# Antibody Fv Designs Against an Alphaproteobacterial Phosphopantetheine-Binding Protein

Target, a phosphopantetheine-binding protein from Alphaproteobacteria: MSAVTADDVRAVLAEFLNATHGDGAYSPADLADDCDLLLSGMIDSLGMLSLVETLQQRFGEELDFEELDPEDMTVVGPLASFVVERVAG

Starting design, an antibody Fv with each chain numbered sequentially: VH: EVQLVQSGAEVKKPGSSVKVSCKASGGTFSNYVYSWVRQAPGQGLEWMGGYGSIRGTANYAQKFQGRVTITADESTSTAYMELSSLRSEDTAVYYCARDEHPANVGVVLWLFQFEYWGQGTLVTVSS VL: DIQMTQSPSSLSASVGDRVTITCRASQSISVFLNWYQQKPGKAPKLLIYDANFLSSGVPSRFSGSGSGTDFTLTISSLQPEDFATYYCQQDYFASATFGQGTKLEIK

The two are predicted to dock like this:
Amino acid sequence: MSAVTADDVRAVLAEFLNATHGDGAYSPADLADDCDLLLSGMIDSLGMLSLVETLQQRFGEELDFEELDPEDMTVVGPLASFVVERVAG
Amino acid sequence: EVQLVQSGAEVKKPGSSVKVSCKASGGTFSNYVYSWVRQAPGQGLEWMGGYGSIRGTANYAQKFQGRVTITADESTSTAYMELSSLRSEDTAVYYCARDEHPANVGVVLWLFQFEYWGQGTLVTVSS
Amino acid sequence: DIQMTQSPSSLSASVGDRVTITCRASQSISVFLNWYQQKPGKAPKLLIYDANFLSSGVPSRFSGSGSGTDFTLTISSLQPEDFATYYCQQDYFASATFGQGTKLEIK
Repeated sequence: MSAVTADDVRAVLAEFLNATHGDGAYSPADLADDCDLLLSGMIDSLGMLSLVETLQQRFGEELDFEELDPEDMTVVGPLASFVVERVAG
Repeated sequence: EVQLVQSGAEVKKPGSSVKVSCKASGGTFSNYVYSWVRQAPGQGLEWMGGYGSIRGTANYAQKFQGRVTITADESTSTAYMELSSLRSEDTAVYYCARDEHPANVGVVLWLFQFEYWGQGTLVTVSS
Repeated sequence: DIQMTQSPSSLSASVGDRVTITCRASQSISVFLNWYQQKPGKAPKLLIYDANFLSSGVPSRFSGSGSGTDFTLTISSLQPEDFATYYCQQDYFASATFGQGTKLEIK
């Protein structure tokens, strides 16, 4: 089983955003580490909850996002790092 | 179509308790957080607390901690708010309210984007 | 609890005016701020969620902006049906707090 990378997480984020907006406008390269998904207006709070569910489905239902600071949860870099760290063990 | 229908108006004496019901229809009852918001005559809105079946817990505003209990009965799709040790300043309209979003146990965010409101229940506390 | 402070407490305006109402949080709440309209004898109506998203069926003359601690509700061209009381409300950390309200009256 291959290790999960931050770019793997970014790919899921881009896929989620494209499905949400229905236009294919996002690539993993467009999602810089300092990008805030809520402040940028890319998603709303419902979208953030759906994104958390998507990440749990793709990377493990045991991911506990209560361990992540609320300010970091919406930011691509910290969010991706959190997922990578928890999947790696 | 989401509807929240509350129990009727109540007149209570100081020191007693009141229990207001809120029957929900539309969607799966247990997927949502149900909140209680009150409004004294001529005053603003006050969130009292919320309860969600998925989380199995309630969060209460500090002002009401120890006096309010918010519960639910999934079998009747009904949320309840009980306020004890009533005082005259508890005279208010009590609303139940719900958002569109299912509760998420993996996130500390309780979404309180009150899209749906009950009709309100007037509770009058007088001697 | 997070405190929410609205300004002004009340204002008078005419149909067609641009109106701005502000809300300040006692600590950063990111974009977790909602706006409600309430008319006498009625339950509040959700207008804006997550600082700047319009709730379903809300006219585009309403807009929201801000993040962190300072937030604004704007009505670009006031209509007769917009005379009401407006509340901001945070939902950041497992709680909700309303501002004290802003009463918008016809001049």

All structures and binding effects reported here were computed from predicted structures; none was measured.

## Light Y49F with light Y92D

The first design carried two light-chain edits. Y49, a framework residue, hydrogen-bonded to and packed against target D44. Y92, in CDR-L3, packed against target P70. Y49F removed a hydroxyl group, while Y92D replaced a large aromatic ring with a small, negatively charged side chain.

The design ranked worse than the starting design, which remained the running best. Neither new residue was placed confidently in the model, so their contacts could not be read. A likely reason is that phenylalanine cannot make the hydrogen bond to D44 and aspartate offers little surface to P70, but the pair does not show which edit mattered more.

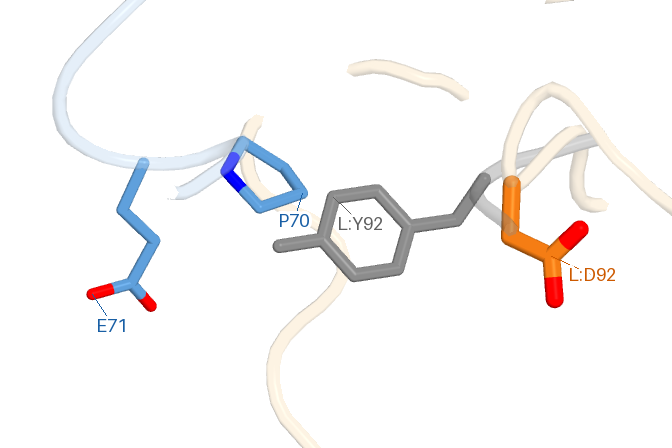
Light Y92D laid onto the earlier design's pose, with the old side chain in gray, the new one in orange and target residues P70 and E71 in blue. Each close-up shows one of several predicted models, with close polar atoms joined by dashes; only those that persist from model to model count as bonds in the text.

## Heavy V108P

V108 sat in CDR-H3, where it packed against target E66. The edit exchanged one compact nonpolar residue for another, proline, whose ring makes the backbone more rigid.

This design ranked better and became the running best, so P108 was carried forward. P108 packed against F65 and M73 as well as E66. Elsewhere, light F93 gained packing against M73, while heavy N104 lost its packing against L49. The wider nonpolar contact with F65 and M73 probably accounts for the predicted gain.

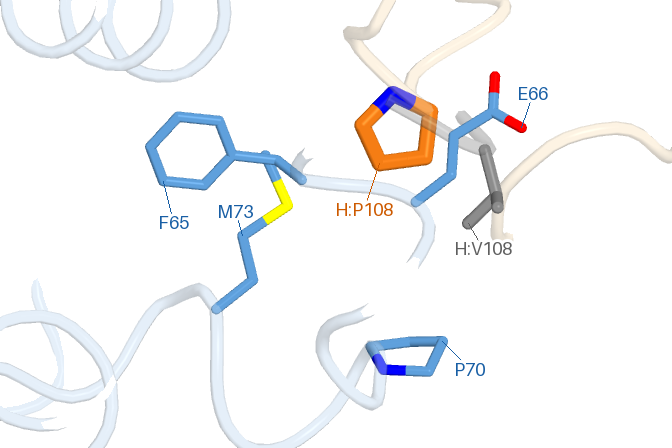
Heavy V108P, shown with target residues F65, E66, P70 and M73.

## Heavy L111G with light F93W

L111, in CDR-H3, packed against target S45 and L49. F93, in CDR-L3, packed against P70 and M73. One edit removed a nonpolar side chain entirely; the other enlarged an aromatic one.

The design ranked worse, and the running best was kept. Neither G111 nor W93 held a lasting contact with the target. Heavy L109 also lost its packing against M48, L49 and M73, although heavy H101 gained packing against L49. Glycine has no side chain with which to replace leucine's nonpolar contact, which may explain part of the loss. The share due to F93W cannot be separated.

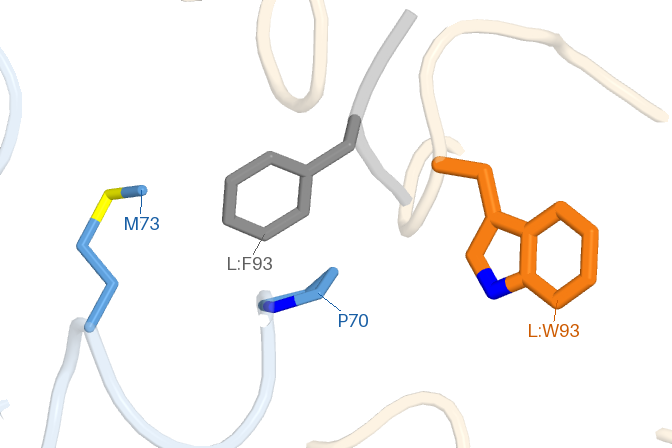
Light F93W, shown with target residues P70 and M73.

## Heavy P108K with heavy L109K

Both edits fell in CDR-H3. In the running best, P108 packed against target F65, E66 and M73, and L109 packed against M48, L49 and M73. Each was replaced by lysine, which is long, flexible and positively charged.

The design ranked far worse and was not carried forward. The model did not settle on a trustworthy placement for either lysine. The probable problem is charge set against a largely nonpolar surface, which the nearby acidic E66 did not offset. The pair leaves the cost of each lysine unresolved.

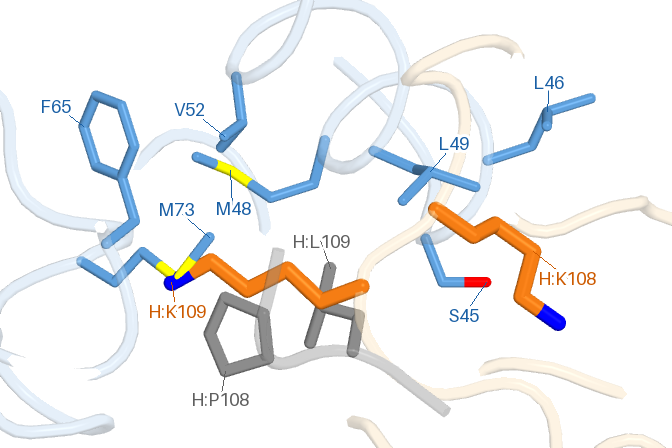
Heavy P108K and L109K laid onto the earlier design's pose, with target residues S45, L46, M48, L49, V52, F65 and M73.

## Heavy H101F with light D50N

H101, in CDR-H3, packed against target L46. D50, in CDR-L2, packed against S45 and hydrogen-bonded to both its side chain and its backbone, despite lying close to the like-charged D44. H101F introduced a larger, fully nonpolar ring, and D50N removed a negative charge while keeping a polar side chain of similar size.

The design ranked far worse, leaving the running best in place. Neither F101 nor N50 had a reliable modelled position. Removing the like charge near D44 did not produce a net gain here, but the contacts do not explain the size of the drop or assign it to either edit.

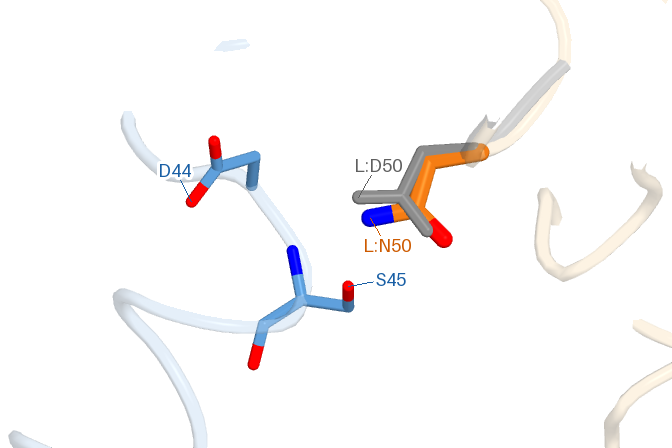
Light D50N laid onto the earlier design's pose, with target residues D44 and S45.

## Heavy H101G with heavy L111K

These edits returned to two CDR-H3 positions. H101 still packed against target L46, and L111 against S45 and L49. H101G removed a side chain, while L111K exchanged a nonpolar one for a charged one.

The design ranked far worse, and the running best did not change. The placement of both new residues was too uncertain to interpret. Lysine's charge is a poor match for the nonpolar L49, a plausible contributor, but the loss of H101 may also have counted.

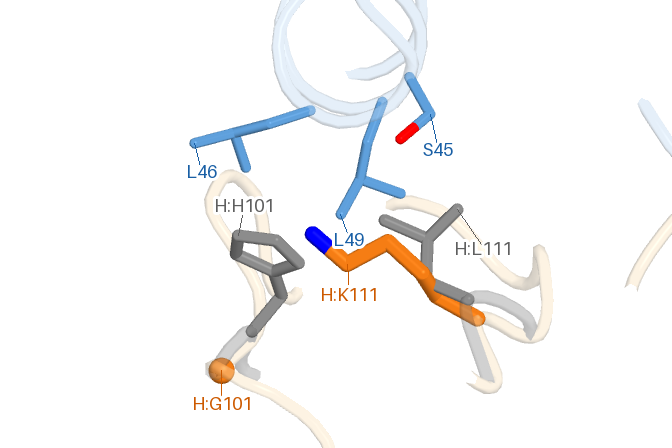
Heavy H101G and L111K laid onto the earlier design's pose, with target residues S45, L46 and L49.

## Heavy G52L with heavy P108L

G52, in CDR-H2, had no lasting contact with the target. P108 packed against F65, E66 and M73. Both edits introduced leucine, a larger and flexible nonpolar side chain.

The design ranked worse, so P108 and G52 were retained. L52 made no lasting contact either. L108 kept its packing against E66 but lost F65 and M73, and the backbone hydrogen bond between heavy G106 and F65 disappeared. The lost contacts around F65 offer a reasonable explanation, though an effect of G52L cannot be excluded.

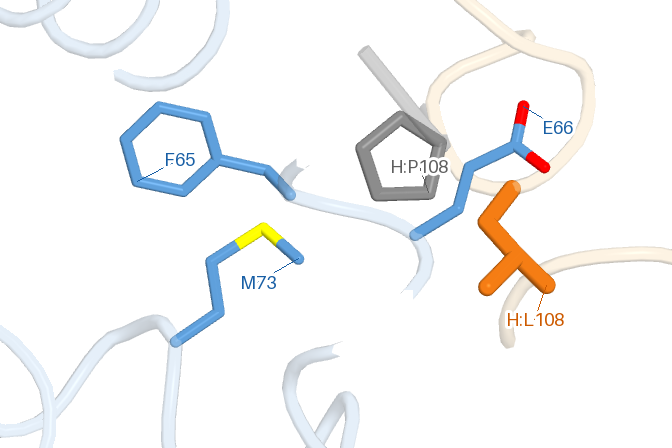
Heavy P108L, shown with target residues F65, E66 and M73.

## Heavy P108Q

This edit tested position 108 alone, replacing proline and its contacts with F65, E66 and M73 by the longer, polar but uncharged glutamine.

The design ranked about the same as the running best, which was kept. The Q108 side chain hydrogen-bonded to the backbones of E66 and L68 and packed against E66 and P70. Heavy G106 also gained a backbone-to-backbone hydrogen bond with E66. These polar contacts may have offset the lost packing against F65 and M73.

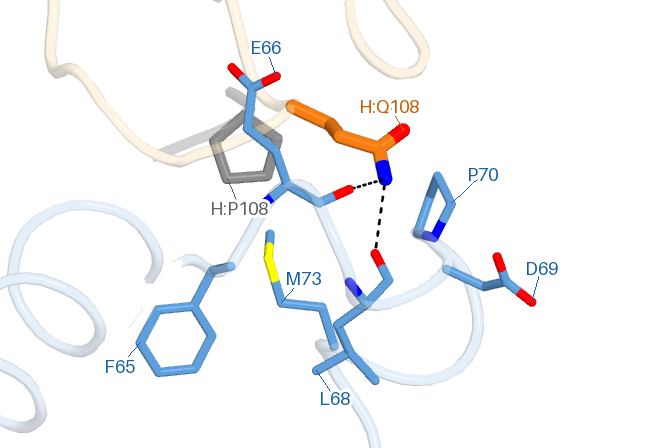
Heavy P108Q, shown with target residues F65, E66, L68, D69, P70 and M73.

## Heavy P108Y

Here the same proline, with the same three target contacts, was replaced by tyrosine, a much larger aromatic residue carrying a hydroxyl group.

The design ranked worse, and P108 stayed in the running best. Y108 packed against E66 and P70 but not F65 or M73. As with glutamine, contact had moved toward P70, but no new hydrogen bonds accompanied the change, which may be why tyrosine did less well.

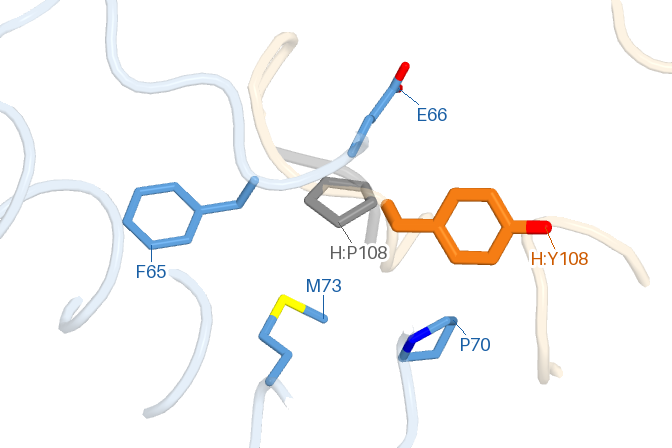
Heavy P108Y, shown with target residues F65, E66, P70 and M73.

## Light Y92H

Y92 packed against target P70 from CDR-L3. Histidine kept an aromatic ring at this position but made it smaller and more polar.

The design ranked worse, so Y92 was retained. H92 held no lasting contact with the target, and neighboring light F93 lost its packing against P70 and M73. Heavy P108 gained contact with P70, evidently without making up the difference. The smaller ring probably covered P70 less well than tyrosine did.

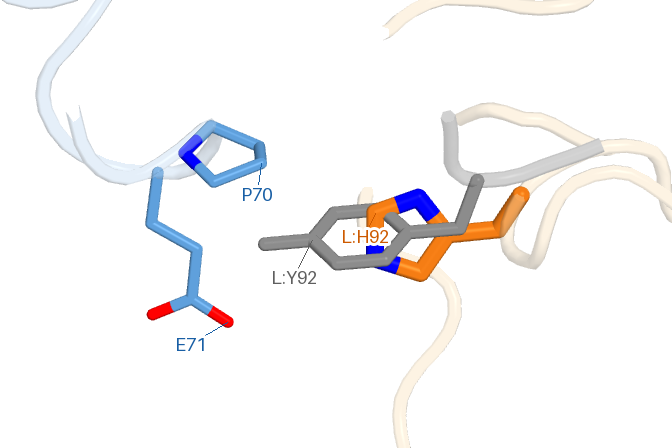
Light Y92H, shown with target residues P70 and E71.

## Light V31D

V31, in CDR-L1, packed against target L38. The edit replaced its nonpolar side chain with a negatively charged one.

The design ranked far worse and was set aside. The model gave no dependable position for D31. A charged group facing a leucine is the likeliest source of the predicted loss.

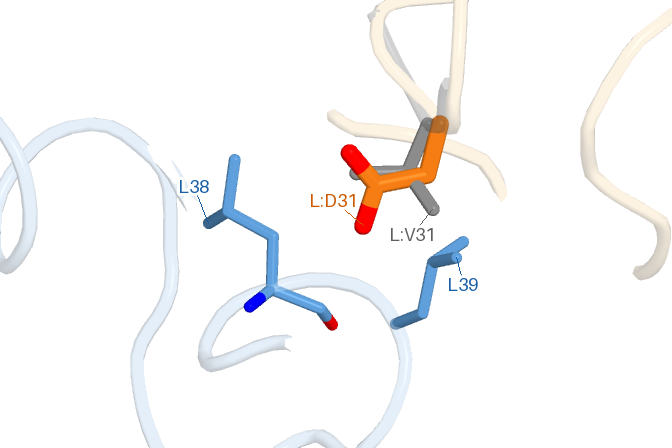
Light V31D laid onto the earlier design's pose, with target residues L38 and L39.

## Heavy V105T

V105, in CDR-H3, made only marginal contact with target Q56. Threonine is similar in size but adds a hydroxyl group.

The design ranked about the same, and the running best was kept. T105 touched Q56 just as lightly, while light F93 lost its packing against M73. With so little contact before or after, a small effect at this position is unsurprising.

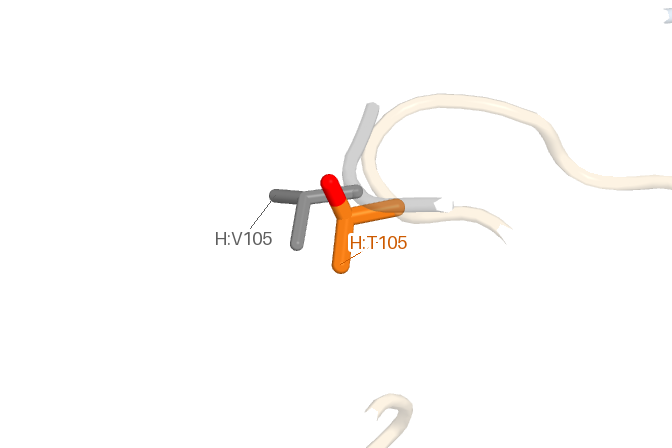
Heavy V105T, with no target residue close enough to be drawn.

## Heavy L109K

L109 packed against target M48, L49 and M73. This edit placed lysine there while leaving P108 intact.

The design ranked worse, so L109 was retained. K109 only grazed E66. Heavy R55 gained packing against E66, and heavy W110 gained packing against M48 and M73, but these changes did not compensate. Lysine's charge seems poorly suited to the nonpolar surface that leucine had covered.

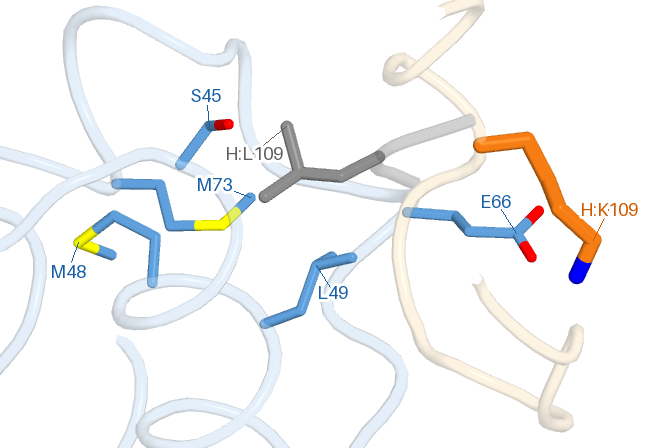
Heavy L109K, shown with target residues S45, M48, L49, E66 and M73.

## Light Y49M with light Y92W

In the running best, Y49 made only slight contact with target D44, while Y92 packed against P70. Y49M substituted a flexible nonpolar side chain for an aromatic one, and Y92W enlarged the ring beside P70.

The design ranked far worse, and both tyrosines were kept. Neither replacement could be located with confidence. The contacts therefore do not explain the result, and the two effects remain entangled.

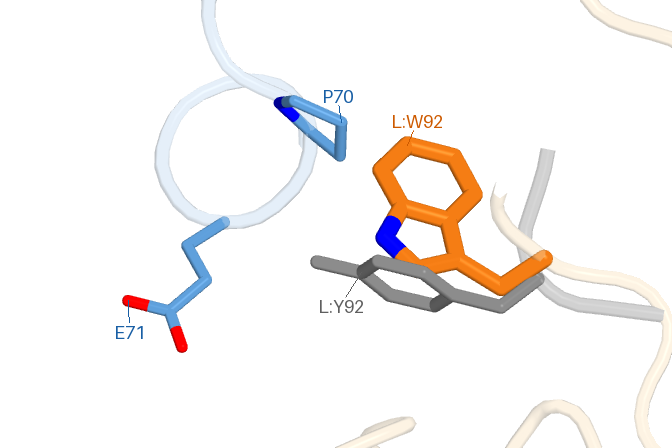
Light Y92W laid onto the earlier design's pose, with target residues P70 and E71.

## Heavy L111A

L111 packed against target S45 and L49. Alanine preserved the nonpolar character but removed most of the side chain.

The design ranked worse, leaving L111 in place. The modelled position of A111 was too uncertain to assign contacts. Because alanine is also nonpolar, the likely deficit is size: it is too short to fill leucine's place.

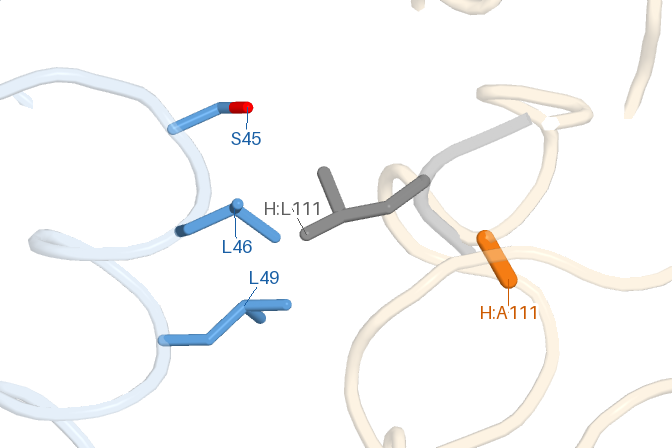
Heavy L111A, shown with target residues S45, L46 and L49.

## Light F53R

F53, in CDR-L2, packed against target D44. The edit replaced its aromatic ring with a long, positively charged side chain.

The design ranked better and became the new running best, carrying R53 forward alongside heavy P108. R53 still packed against D44. Opposite charge probably made arginine the better partner, although the model showed no defined salt bridge.

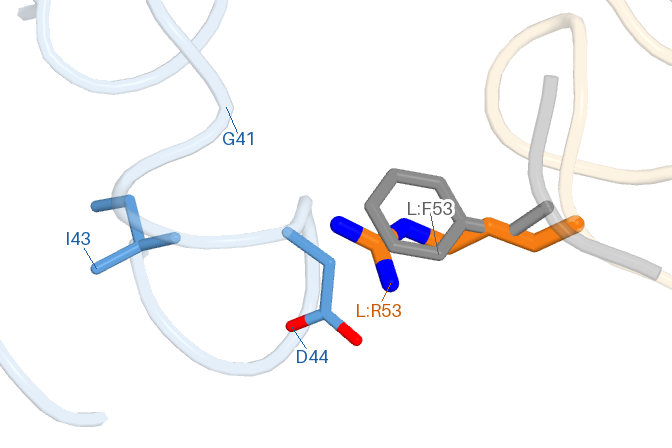
Light F53R, shown with target residues G41, I43 and D44.

## Heavy N104K with light S30N

N104, in CDR-H3, had only slight contact with target L49. S30, in CDR-L1, lightly touched L38 and L39. N104K introduced a positive charge, and S30N a larger polar side chain.

The design ranked far better and replaced the running best, with both edits retained. K104 packed against E53, while N30 hydrogen-bonded to D36 and packed against L39. Light V31 also gained packing against L39. New contacts with acidic target residues plausibly contributed, but the gain belongs to the pair and cannot be divided between them.

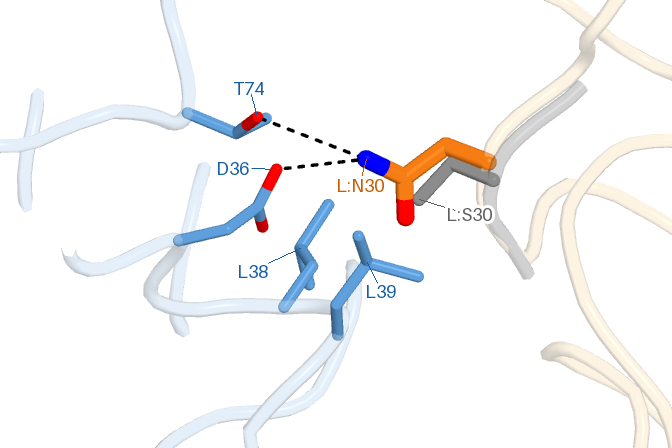
Light S30N, shown with target residues D36, L38, L39 and T74.

## The best design

The overall best was this last design, which combined heavy V108P and N104K with light F53R and S30N. It ranked far better than the starting design, and its interface was modelled with confidence.

Best design: VH: EVQLVQSGAEVKKPGSSVKVSCKASGGTFSNYVYSWVRQAPGQGLEWMGGYGSIRGTANYAQKFQGRVTITADESTSTAYMELSSLRSEDTAVYYCARDEHPAKVGVPLWLFQFEYWGQGTLVTVSS VL: DIQMTQSPSSLSASVGDRVTITCRASQSINVFLNWYQQKPGKAPKLLIYDANRLSSGVPSRFSGSGSGTDFTLTISSLQPEDFATYYCQQDYFASATFGQGTKLEIK

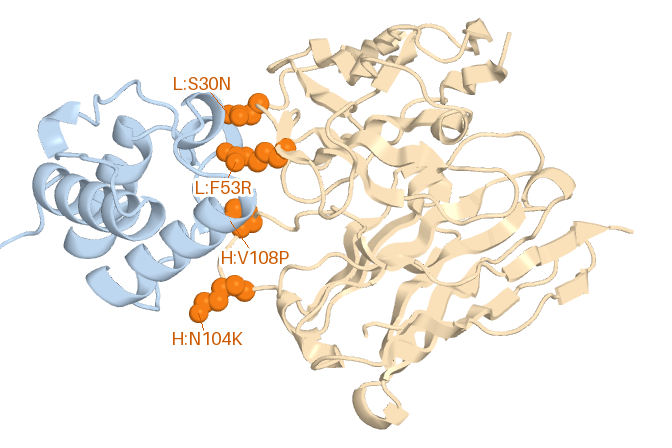
The whole final complex, with the target in pale blue, the binder in pale orange and the side chains that differ from the start as orange spheres.

## What this target wants from a binder

The predictions favor a nonpolar CDR-H3 core. Heavy L109 and L111 covered M48, L49 and M73, along with S45. Lysine at 109 and alanine at 111 each ranked worse alone, so both charge and lost bulk are best avoided there. At heavy 108, compact proline suited F65, E66 and M73; glutamine was a near equal, whereas tyrosine ranked worse.

On the light chain, position 31 favored a nonpolar residue against L38 and L39, and aspartate was strongly disfavored. Position 92 favored tyrosine against P70 over histidine. Aspartate and tryptophan there also appeared in poorly ranked designs, but only alongside edits to Y49.

Around this core, the target's acidic residues favored complementary side chains. Arginine at light 53 suited D44. Lysine at heavy 104, near E53, and asparagine at light 30, near D36, were favored together, not separately proven. Positive charge helped at this rim, not in the nonpolar core.

Heavy H101 and light D50 are best kept provisionally, since their replacements were tested only in pairs. Heavy 105 appeared tolerant of a valine-to-threonine change.